The target is an AraC family transcriptional regulator from Pseudomonas.

Target sequence (residues cited without a prefix): MSEGFQRALQQSPMQYVKALRLDAARNELLCSGSDRLVSEVAEAWGFNHLGRFSEQYRRRFGELPSSTPRG

Starting antibody Fv (heavy chain H: and light chain L:, each numbered sequentially): VH: EVKLVESEGGLVQPGSSMKFSCTASGFTFSSYLMAWVRQVPGKGLEWVANIFGRGSSSDYLDSLKSRFIISRDNAKNILYLQMSSLKSEDTATYYCARAGKGDTFKYWGQGTTLTVSS VL: DIVMTQSQKFMSTSVGDRVSVTCKASQNVYGEVAWYQQKPGQSPKALIYSASNRVSGVPDRFTGSGSGTDFTLTINNVQSEDLAYFCQQNYSDPRTFGGGTKLEIK

The predicted pose of the binder on its target:
Amino acid sequence: MSEGFQRALQQSPMQYVKALRLDAARNELLCSGSDRLVSEVAEAWGFNHLGRFSEQYRRRFGELPSSTPRG
Amino acid sequence: EVKLVESEGGLVQPGSSMKFSCTASGFTFSSYLMAWVRQVPGKGLEWVANIFGRGSSSDYLDSLKSRFIISRDNAKNILYLQMSSLKSEDTATYYCARAGKGDTFKYWGQGTTLTVSS
Amino acid sequence: DIVMTQSQKFMSTSVGDRVSVTCKASQNVYGEVAWYQQKPGQSPKALIYSASNRVSGVPDRFTGSGSGTDFTLTINNVQSEDLAYFCQQNYSDPRTFGGGTKLEIK
Repeated sequence: MSEGFQRALQQSPMQYVKALRLDAARNELLCSGSDRLVSEVAEAWGFNHLGRFSEQYRRRFGELPSSTPRG
Repeated sequence: EVKLVESEGGLVQPGSSMKFSCTASGFTFSSYLMAWVRQVPGKGLEWVANIFGRGSSSDYLDSLKSRFIISRDNAKNILYLQMSSLKSEDTATYYCARAGKGDTFKYWGQGTTLTVSS
Repeated sequence: DIVMTQSQKFMSTSVGDRVSVTCKASQNVYGEVAWYQQKPGQSPKALIYSASNRVSGVPDRFTGSGSGTDFTLTINNVQSEDLAYFCQQNYSDPRTFGGGTKLEIK
């Protein structure tokens, strides 16, 4: 039951999936060269709005995607 | 060499529709976010819309989203801007632009002028 | 919407001078600012990304600095051309530009 799931985990299933996609996007940025653009990574992981992606990423990791060290 | 070439501009009446195209070469078109940016003569620049490289999603200046449609044809390397219900305040030079590092617009076309006048 | 303000629309200067063009954001944009140059009758040209990084091929007489809300483009050895400079924030949609600063060369 989705209400029980939300109470036990203190987040919705959609919030959990978004967190996983943000983690995947960060891992790609960390492992990529500087020629791999933030917009390319955002699209690859299913984000629909570049500005919203950047803000959500900053909230989770404490840095912007453009400031993430590259491999 | 990265090259962006906008289609010819024009003079139209209020309420008309118009479609600009931008032909891209010198890079893998489908990898890059593309945008339209416009400039009113003697005034600053205004972001109109962008579209992700695969065309998965588009975003617009809120005041324009009911009248303007950005699209792309990745097989032909063409970016489009469909404009409808044109108003005199849409008079501007329109630029095709490609994203670069830091989400800058690194490459720009030469610009194409739309004049909306009664 | 984040407003980008370039308080000086015109700046008088001379060839060889050092000038600073300023830009202020209405809210924190961190380091997400770009700078563009535009010559009369031409499209904009990117100079600086992420506040302080020079775009490939841009001379080192152009230097970007600042973070948060206050940003500066410093131009050393000003050339003998009428040029306009625009800032842009890339932090939030809609992406917004400053109104521009035109150098008037004596």

All structures and binding changes described here are a computational model's predictions, and none is a measurement.

## Mutant 1: three loops

H:L33S+H:K101N+L:Y91M underperforms the starting design in silico by a wide margin. Originally, H:Leu33 in CDR-H1 rests against Ser39, H:Lys101 in CDR-H3 against Ser34, and L:Tyr91 in CDR-L3 against Leu64. The model cannot place the mutant reliably, so the loss cannot be traced to any one substitution. The starting design remains the parent sequence.

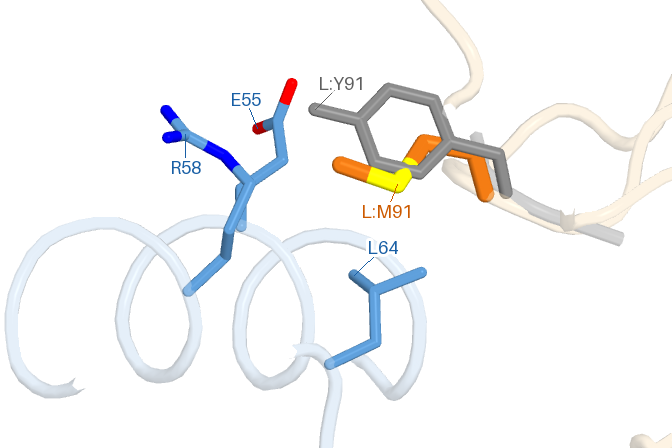
L:Y91M near Glu55, Arg58 and Leu64, with the old side chain in gray, the new one in orange and target residues in blue. The close-ups each come from a single predicted structure, whose polar contacts are dashed; only those that persist from model to model count as bonds in the text.

## Mutant 2: H:33, H:99 and L:91

H:L33R+H:A99S+L:Y91V is expected to be a much weaker binder than the parent sequence. It changes the side chains that meet Ser39 and Leu64, along with H:Ala99 in CDR-H3, which only grazes Leu37. Again no dependable complex emerges. Both triple mutants replace H:Leu33 and L:Tyr91, but neither separates their effects.

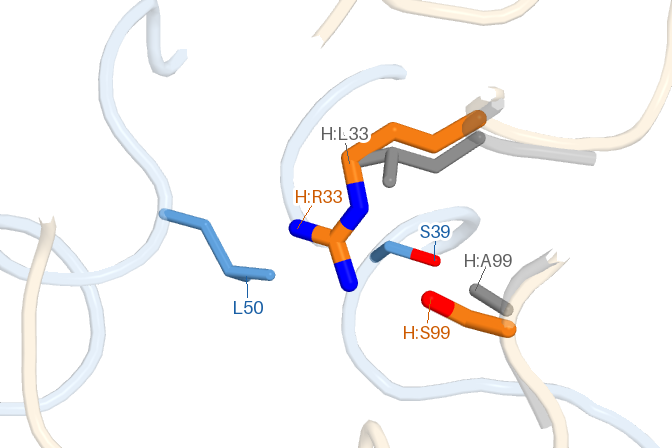
H:L33R and H:A99S near Ser39 and Leu50, with the mutant laid onto the parent's pose.

## Mutant 3: methionine at H:52

With H:F52M, the antibody is far less likely to bind, by the model. The ring of H:Phe52 in CDR-H2 lies against Ser39, Glu43, Asn48 and Leu50. Methionine is also hydrophobic, but it is more flexible, and in this sequence it yields no trustworthy binding geometry. The parent is kept.

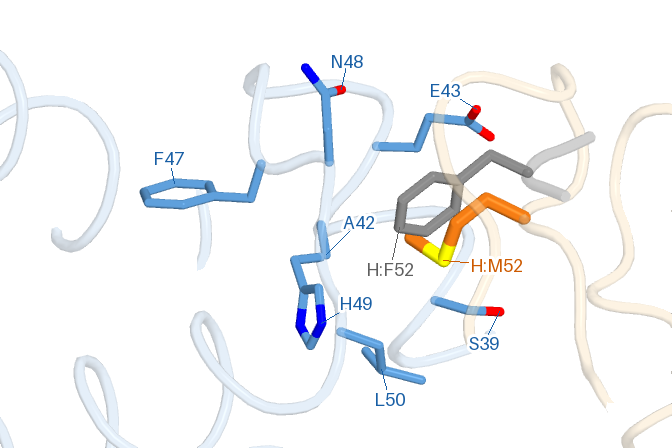
H:F52M among target residues including Ser39, Glu43, Asn48 and Leu50.

## Mutant 4: charge reversal at L:32

L:E32R gives a poorer predicted binder. In CDR-L1, arginine does what glutamate did, touching Leu64 and hydrogen bonding to Ser66. The differences lie elsewhere: L:Tyr30 loses its hydrogen bond to Arg58, and H:Lys101 leaves Ser34. New contacts with Glu43, His49 and Glu55 apparently do not compensate.

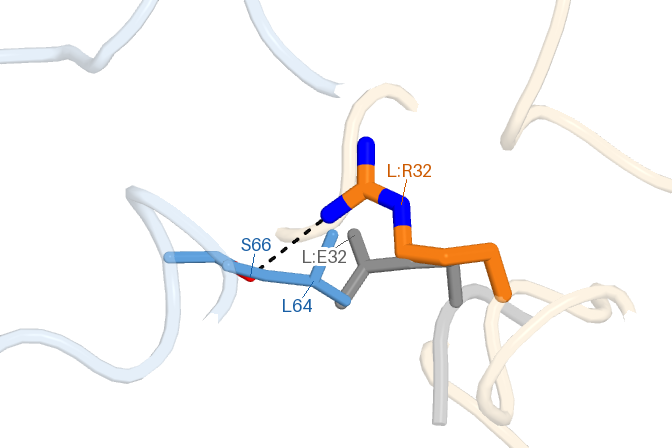
L:E32R beside Leu64 and Ser66.

## Mutant 5: CDR-H3

H:G100D+H:K101Y+H:D103L falls far short of the parent sequence in silico. H:Gly100 had brushed Leu37 and H:Lys101 had leaned on Ser34, but neither replacement holds a consistent contact. H:Leu103 settles against Leu50, which the aspartate hardly reached, and other heavy-chain residues gain contacts with Phe47, His49 and Leu50. These changes do not readily explain so large a drop.

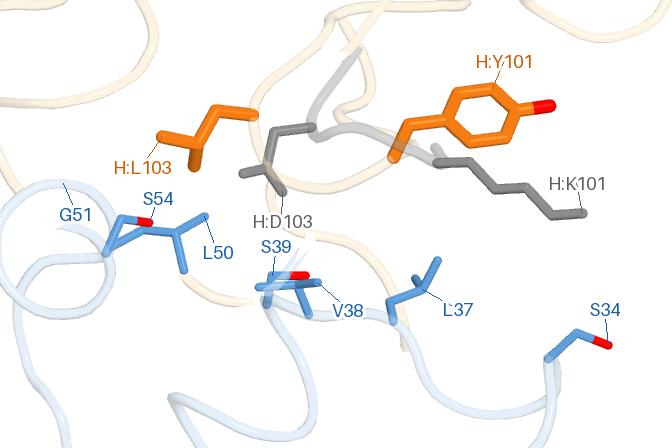
H:D103L and H:K101Y with target residues including Ser34, Leu37, Ser39 and Leu50.

## Mutant 6: phenylalanine at H:57

The model expects H:S57F to be a weaker binder. H:Ser57 in CDR-H2 touches Asn48 and hydrogen bonds to its backbone, whereas phenylalanine lies across Asn48 and His49 without that bond. H:Asp103 gains a hydrogen bond to Ser39, but H:Phe52 loses contact with that residue, suggesting that the added bulk shifts the loop. The starting design is still the parent.

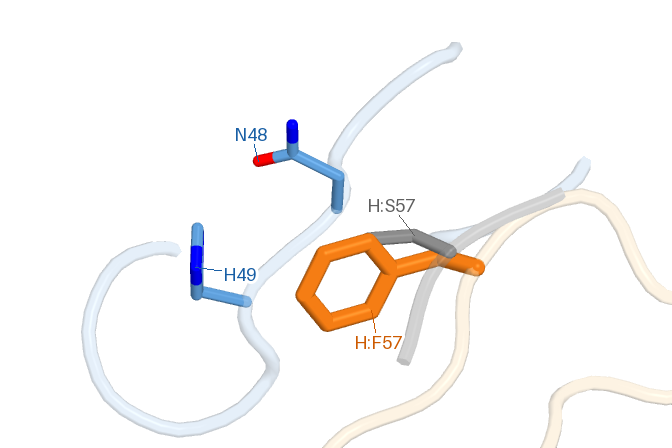
H:S57F next to Asn48 and His49.

## Mutant 7: glycine at H:57

H:S57G outperforms the parent sequence in silico. Glycine also gives up the hydrogen bond and scarcely reaches Asn48, so that bond appears dispensable. Nearby, H:Asp59 now sits against His49 and hydrogen bonds to it. Taken with the phenylalanine result, this suggests that the loop fits best with little bulk at H:57. The mutant becomes the parent sequence.

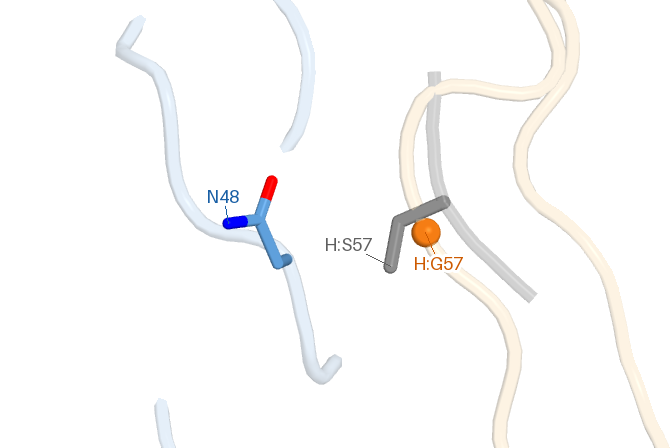
H:S57G beside Asn48.

## Mutant 8: methionine at H:52 with H:Gly57

Made in the new parent, H:F52M is a better predicted binder. Methionine keeps the ring's contacts with Ser39, Glu43, Asn48 and Leu50, while giving up those it had in this parent with Ala42 and His49. H:Ser56 now touches Asn48 and hydrogen bonds to it.

Only H:Gly57 distinguishes this sequence from mutant 3, so the effect of methionine depends on that position. A more pliable loop may be able to settle around the slimmer side chain. H:F52M joins H:S57G in the parent sequence.

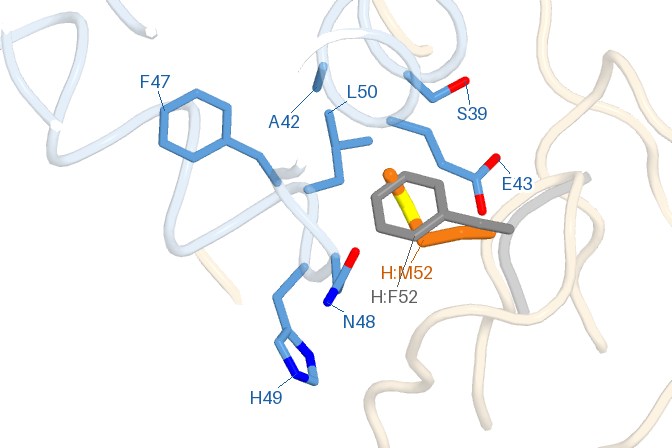
H:F52M with target residues including Ser39, Ala42, Glu43, Asn48, His49 and Leu50.

## Mutant 9: arginine at L:32 in the current parent

L:E32R leaves the antibody less likely to bind, by the model. L:Glu32 here hydrogen bonds to both Ser66 and Ser67, while arginine retains only the Ser66 bond and the contact with Leu64. As in mutant 4, H:Lys101 disengages from Ser34, this time losing a hydrogen bond as well. Nothing new forms in exchange, and the parent is unchanged.

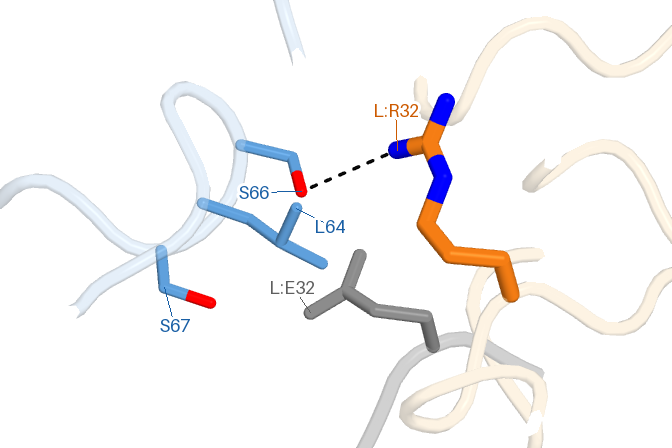
L:E32R near Leu64, Ser66 and Ser67.

## Mutant 10: serine at H:54

H:R54S underperforms in silico. H:Arg54 in CDR-H2 lies along Glu43 and forms a backbone hydrogen bond to it. Serine keeps that bond and adds one through its hydroxyl, but lacks the arginine's packing, and H:Ser56 loses both its backbone bond to Glu43 and its packing there. The long, positive side chain may help hold the whole turn around this acidic residue.

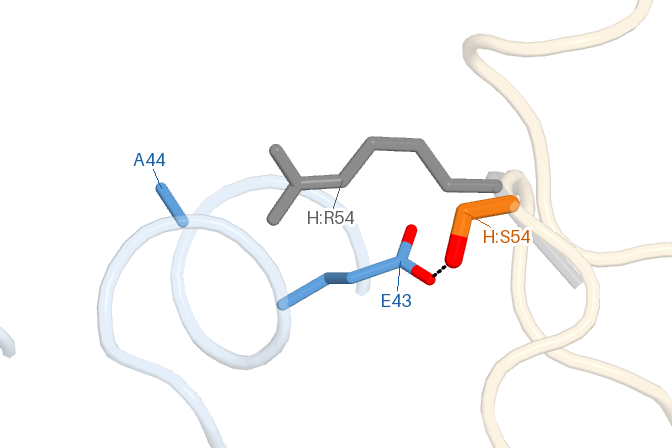
H:R54S beside Glu43 and Ala44.

## Mutant 11: serine at H:55

A much poorer predicted binder results from H:G55S. Glycine and serine alike make only glancing contact with Glu43, and the one loss is H:Met52 parting from Leu50, which seems too little to explain the outcome. Glycine tolerates backbone angles that strain other residues, and this CDR-H2 turn may need them.

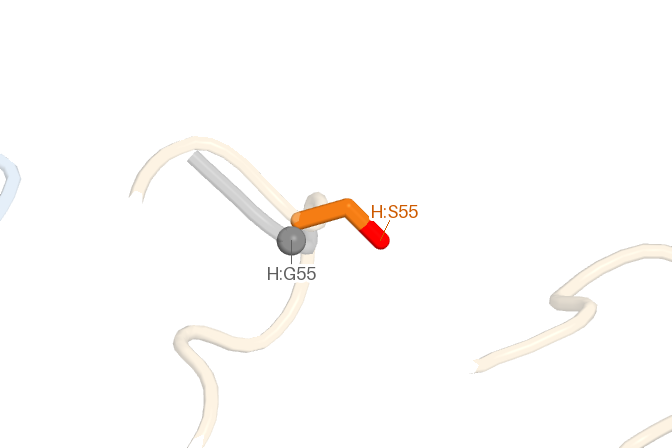
Close-up of H:G55S, with no target residue near enough to be drawn.

## Mutant 12: arginine at H:53

H:G53R is expected to be a far weaker binder. H:Gly53 hydrogen bonds to Glu43 through its backbone, and the arginine mutant has no credible modelled pose. Although a positive charge might seem suited to Glu40 and Glu43, a backbone this close to the target probably leaves no room for a large side chain.

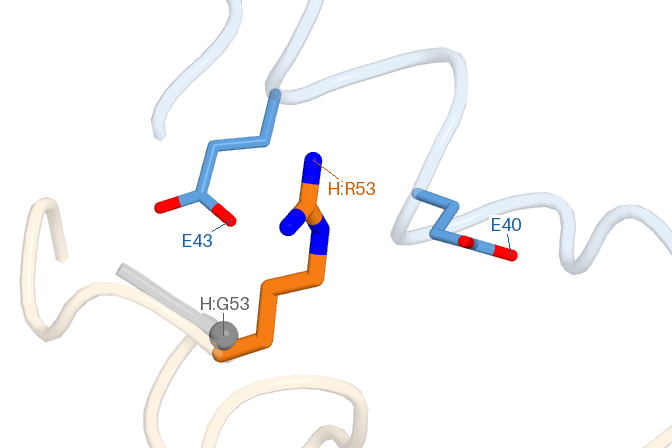
H:G53R near Glu40 and Glu43.

## Mutant 13: aspartate at H:33

By the model, H:L33D is much less likely to bind. H:Leu33 contacts Ser39 and Leu50 in this parent, and with aspartate the complex cannot be placed with confidence. Burying a carboxylate beside a leucine would be costly. A need for a nonpolar side chain here would also fit mutants 1 and 2, although only this mutant tests the position alone.

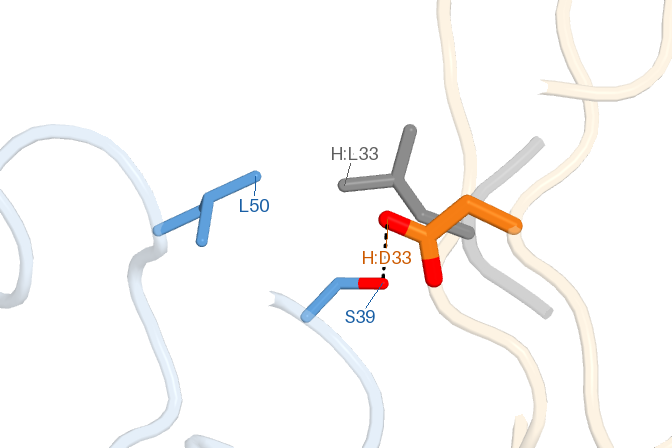
H:L33D beside Ser39 and Leu50.

## Mutant 14: threonine at H:56

H:S56T performs about level with the parent sequence in silico. Threonine preserves serine's backbone bond to Glu43, as well as its side-chain hydrogen bonds and packing with Glu43 and Asn48. H:Gly55 adds a backbone bond to Glu43, to no evident benefit. The shared hydroxyl seems to do the work, and the parent retains serine.

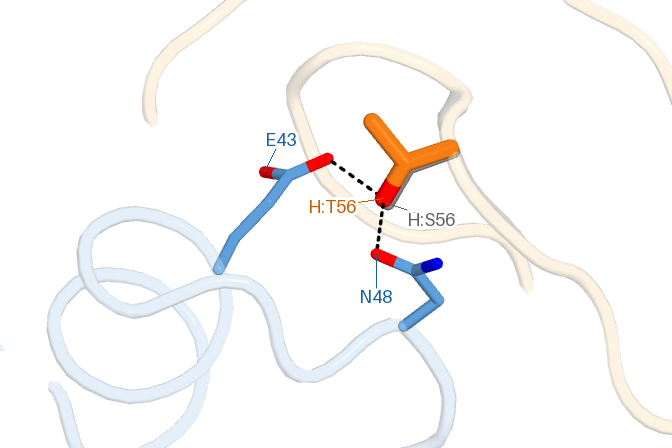
H:S56T with Glu43 and Asn48.

## Mutant 15: lysine at H:52

H:M52K makes a far poorer predicted binder. H:Met52 fits among Ser39, Glu43, Asn48 and Leu50, whereas lysine leaves the model without a reliable complex. The two side chains are similar in length and flexibility, so the likely problem is a charge in a sheltered site, even with Glu43 nearby.

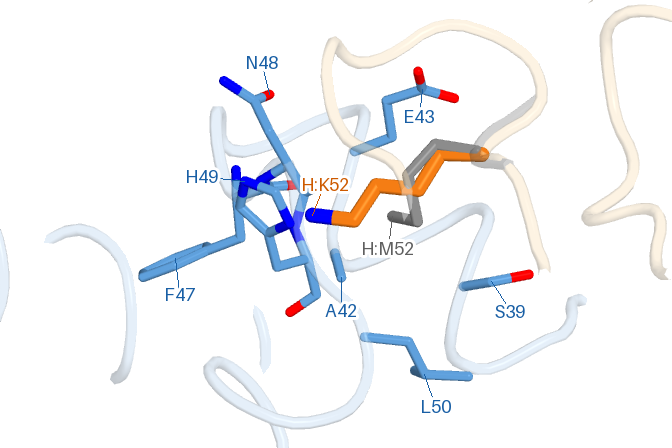
H:M52K laid onto the parent's pose, among residues including Ser39, Glu43, Asn48 and Leu50.

## Mutant 16: CDR-L1 and CDR-L3

L:G31N+L:E32R+L:P94S is expected to be a stronger binder than the parent sequence. Neither L:31 nor L:94 holds a lasting target contact before or after substitution, and L:Arg32 again keeps Leu64 and Ser66 but not Ser67. The gains appear on the heavy chain: H:Ser31 hydrogen bonds to Glu40, the H:Gly55 backbone bonds to Glu43, and H:Asp59 forms a salt bridge with Arg52. Meanwhile, H:Leu33 and H:Met52 move off Leu50, and H:Lys101 loses its hydrogen bond to Ser34.

L:E32R alone underperformed in this same parent, so one or both companions must matter, perhaps by reshaping the light-chain loops and adjusting how the antibody sits. All three substitutions are carried forward.

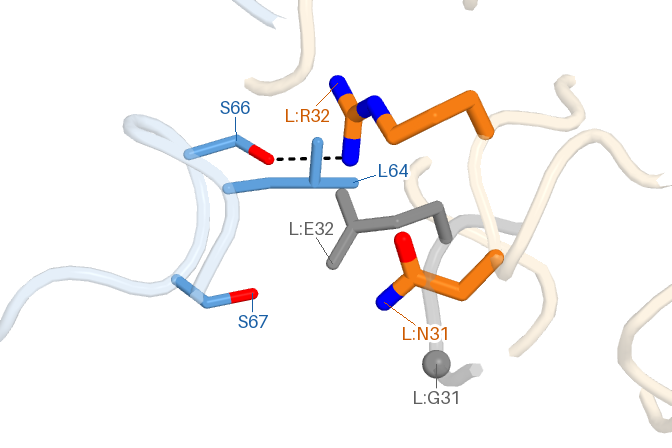
L:E32R and L:G31N near Leu64, Ser66 and Ser67.

## Mutant 17: threonine at L:93

L:D93T lowers the likelihood of binding, by the model. L:Asp93 in CDR-L3 hydrogen bonds to the backbone of Gly51 and Arg52, and both lies against Arg52 and forms a salt bridge with it. Threonine merely skims Gly51. The H:Asp59 salt bridge also disappears, although H:Leu33 regains Leu50. A carboxylate appears well matched to this combination of backbone amides and positive charge, and the aspartate stays.

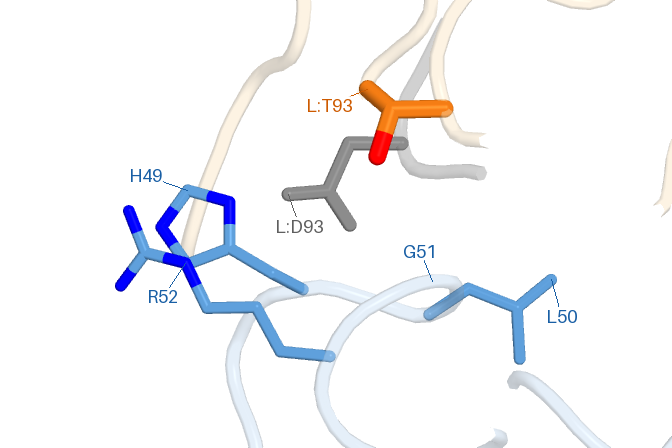
L:D93T near His49, Leu50, Gly51 and Arg52.

## Mutant 18: asparagine at L:91

L:Y91N is neither a better nor a poorer predicted binder to any clear degree. L:Tyr91 hydrogen bonds to Glu55 and rests on Leu64, while asparagine makes only faint contact with Gly51 and Leu64. The tyrosine's interactions therefore seem to contribute little in this background. The parent sequence is retained.

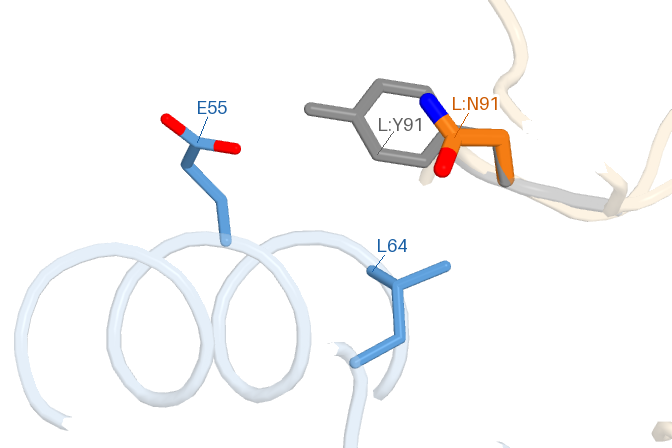
L:Y91N near Glu55 and Leu64.

## The resulting design

Mutant 16 is the best design overall, carrying H:F52M+H:S57G+L:G31N+L:E32R+L:P94S. It outperforms the starting antibody in silico by a large margin, and its interface is predicted with confidence.

Final sequence: VH: EVKLVESEGGLVQPGSSMKFSCTASGFTFSSYLMAWVRQVPGKGLEWVANIMGRGSGSDYLDSLKSRFIISRDNAKNILYLQMSSLKSEDTATYYCARAGKGDTFKYWGQGTTLTVSS VL: DIVMTQSQKFMSTSVGDRVSVTCKASQNVYNRVAWYQQKPGQSPKALIYSASNRVSGVPDRFTGSGSGTDFTLTINNVQSEDLAYFCQQNYSDSRTFGGGTKLEIK

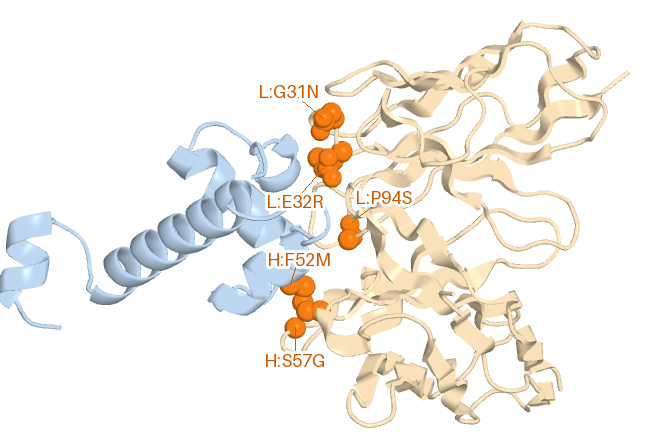
The whole final complex, with the target in pale blue, the binder in pale orange and side chains that differ from the start as orange spheres.

## What the predictions favor

CDR-H2 carries much of the interface, wrapping Glu43 in backbone hydrogen bonds from H:53 through H:56. The predictions favor glycine at H:53 and H:55, arginine over serine at H:54, and a small hydroxyl side chain at H:56 to reach Glu43 and Asn48. Glycine is preferred at H:57. Nonpolar side chains suit H:33 and H:52 beside Ser39, with methionine surpassing phenylalanine at H:52 only once H:Gly57 is present.

Arg52 favors acidic partners, supplied by L:Asp93 and H:Asp59, although only the former was tested by substitution. L:Tyr30 and L:Arg32 cover Leu64 and hydrogen bond to Arg58 and Ser66, respectively, but that arginine is favored only in the company of L:G31N+L:P94S. L:91 tolerates asparagine as well as tyrosine.

The model disfavors charge at H:33 or H:52, added bulk at H:53, H:55 or H:57, and loss of the L:93 carboxylate. Because the same substitution can reverse its predicted effect when nearby residues change, each preference is best judged in the sequence that will carry it.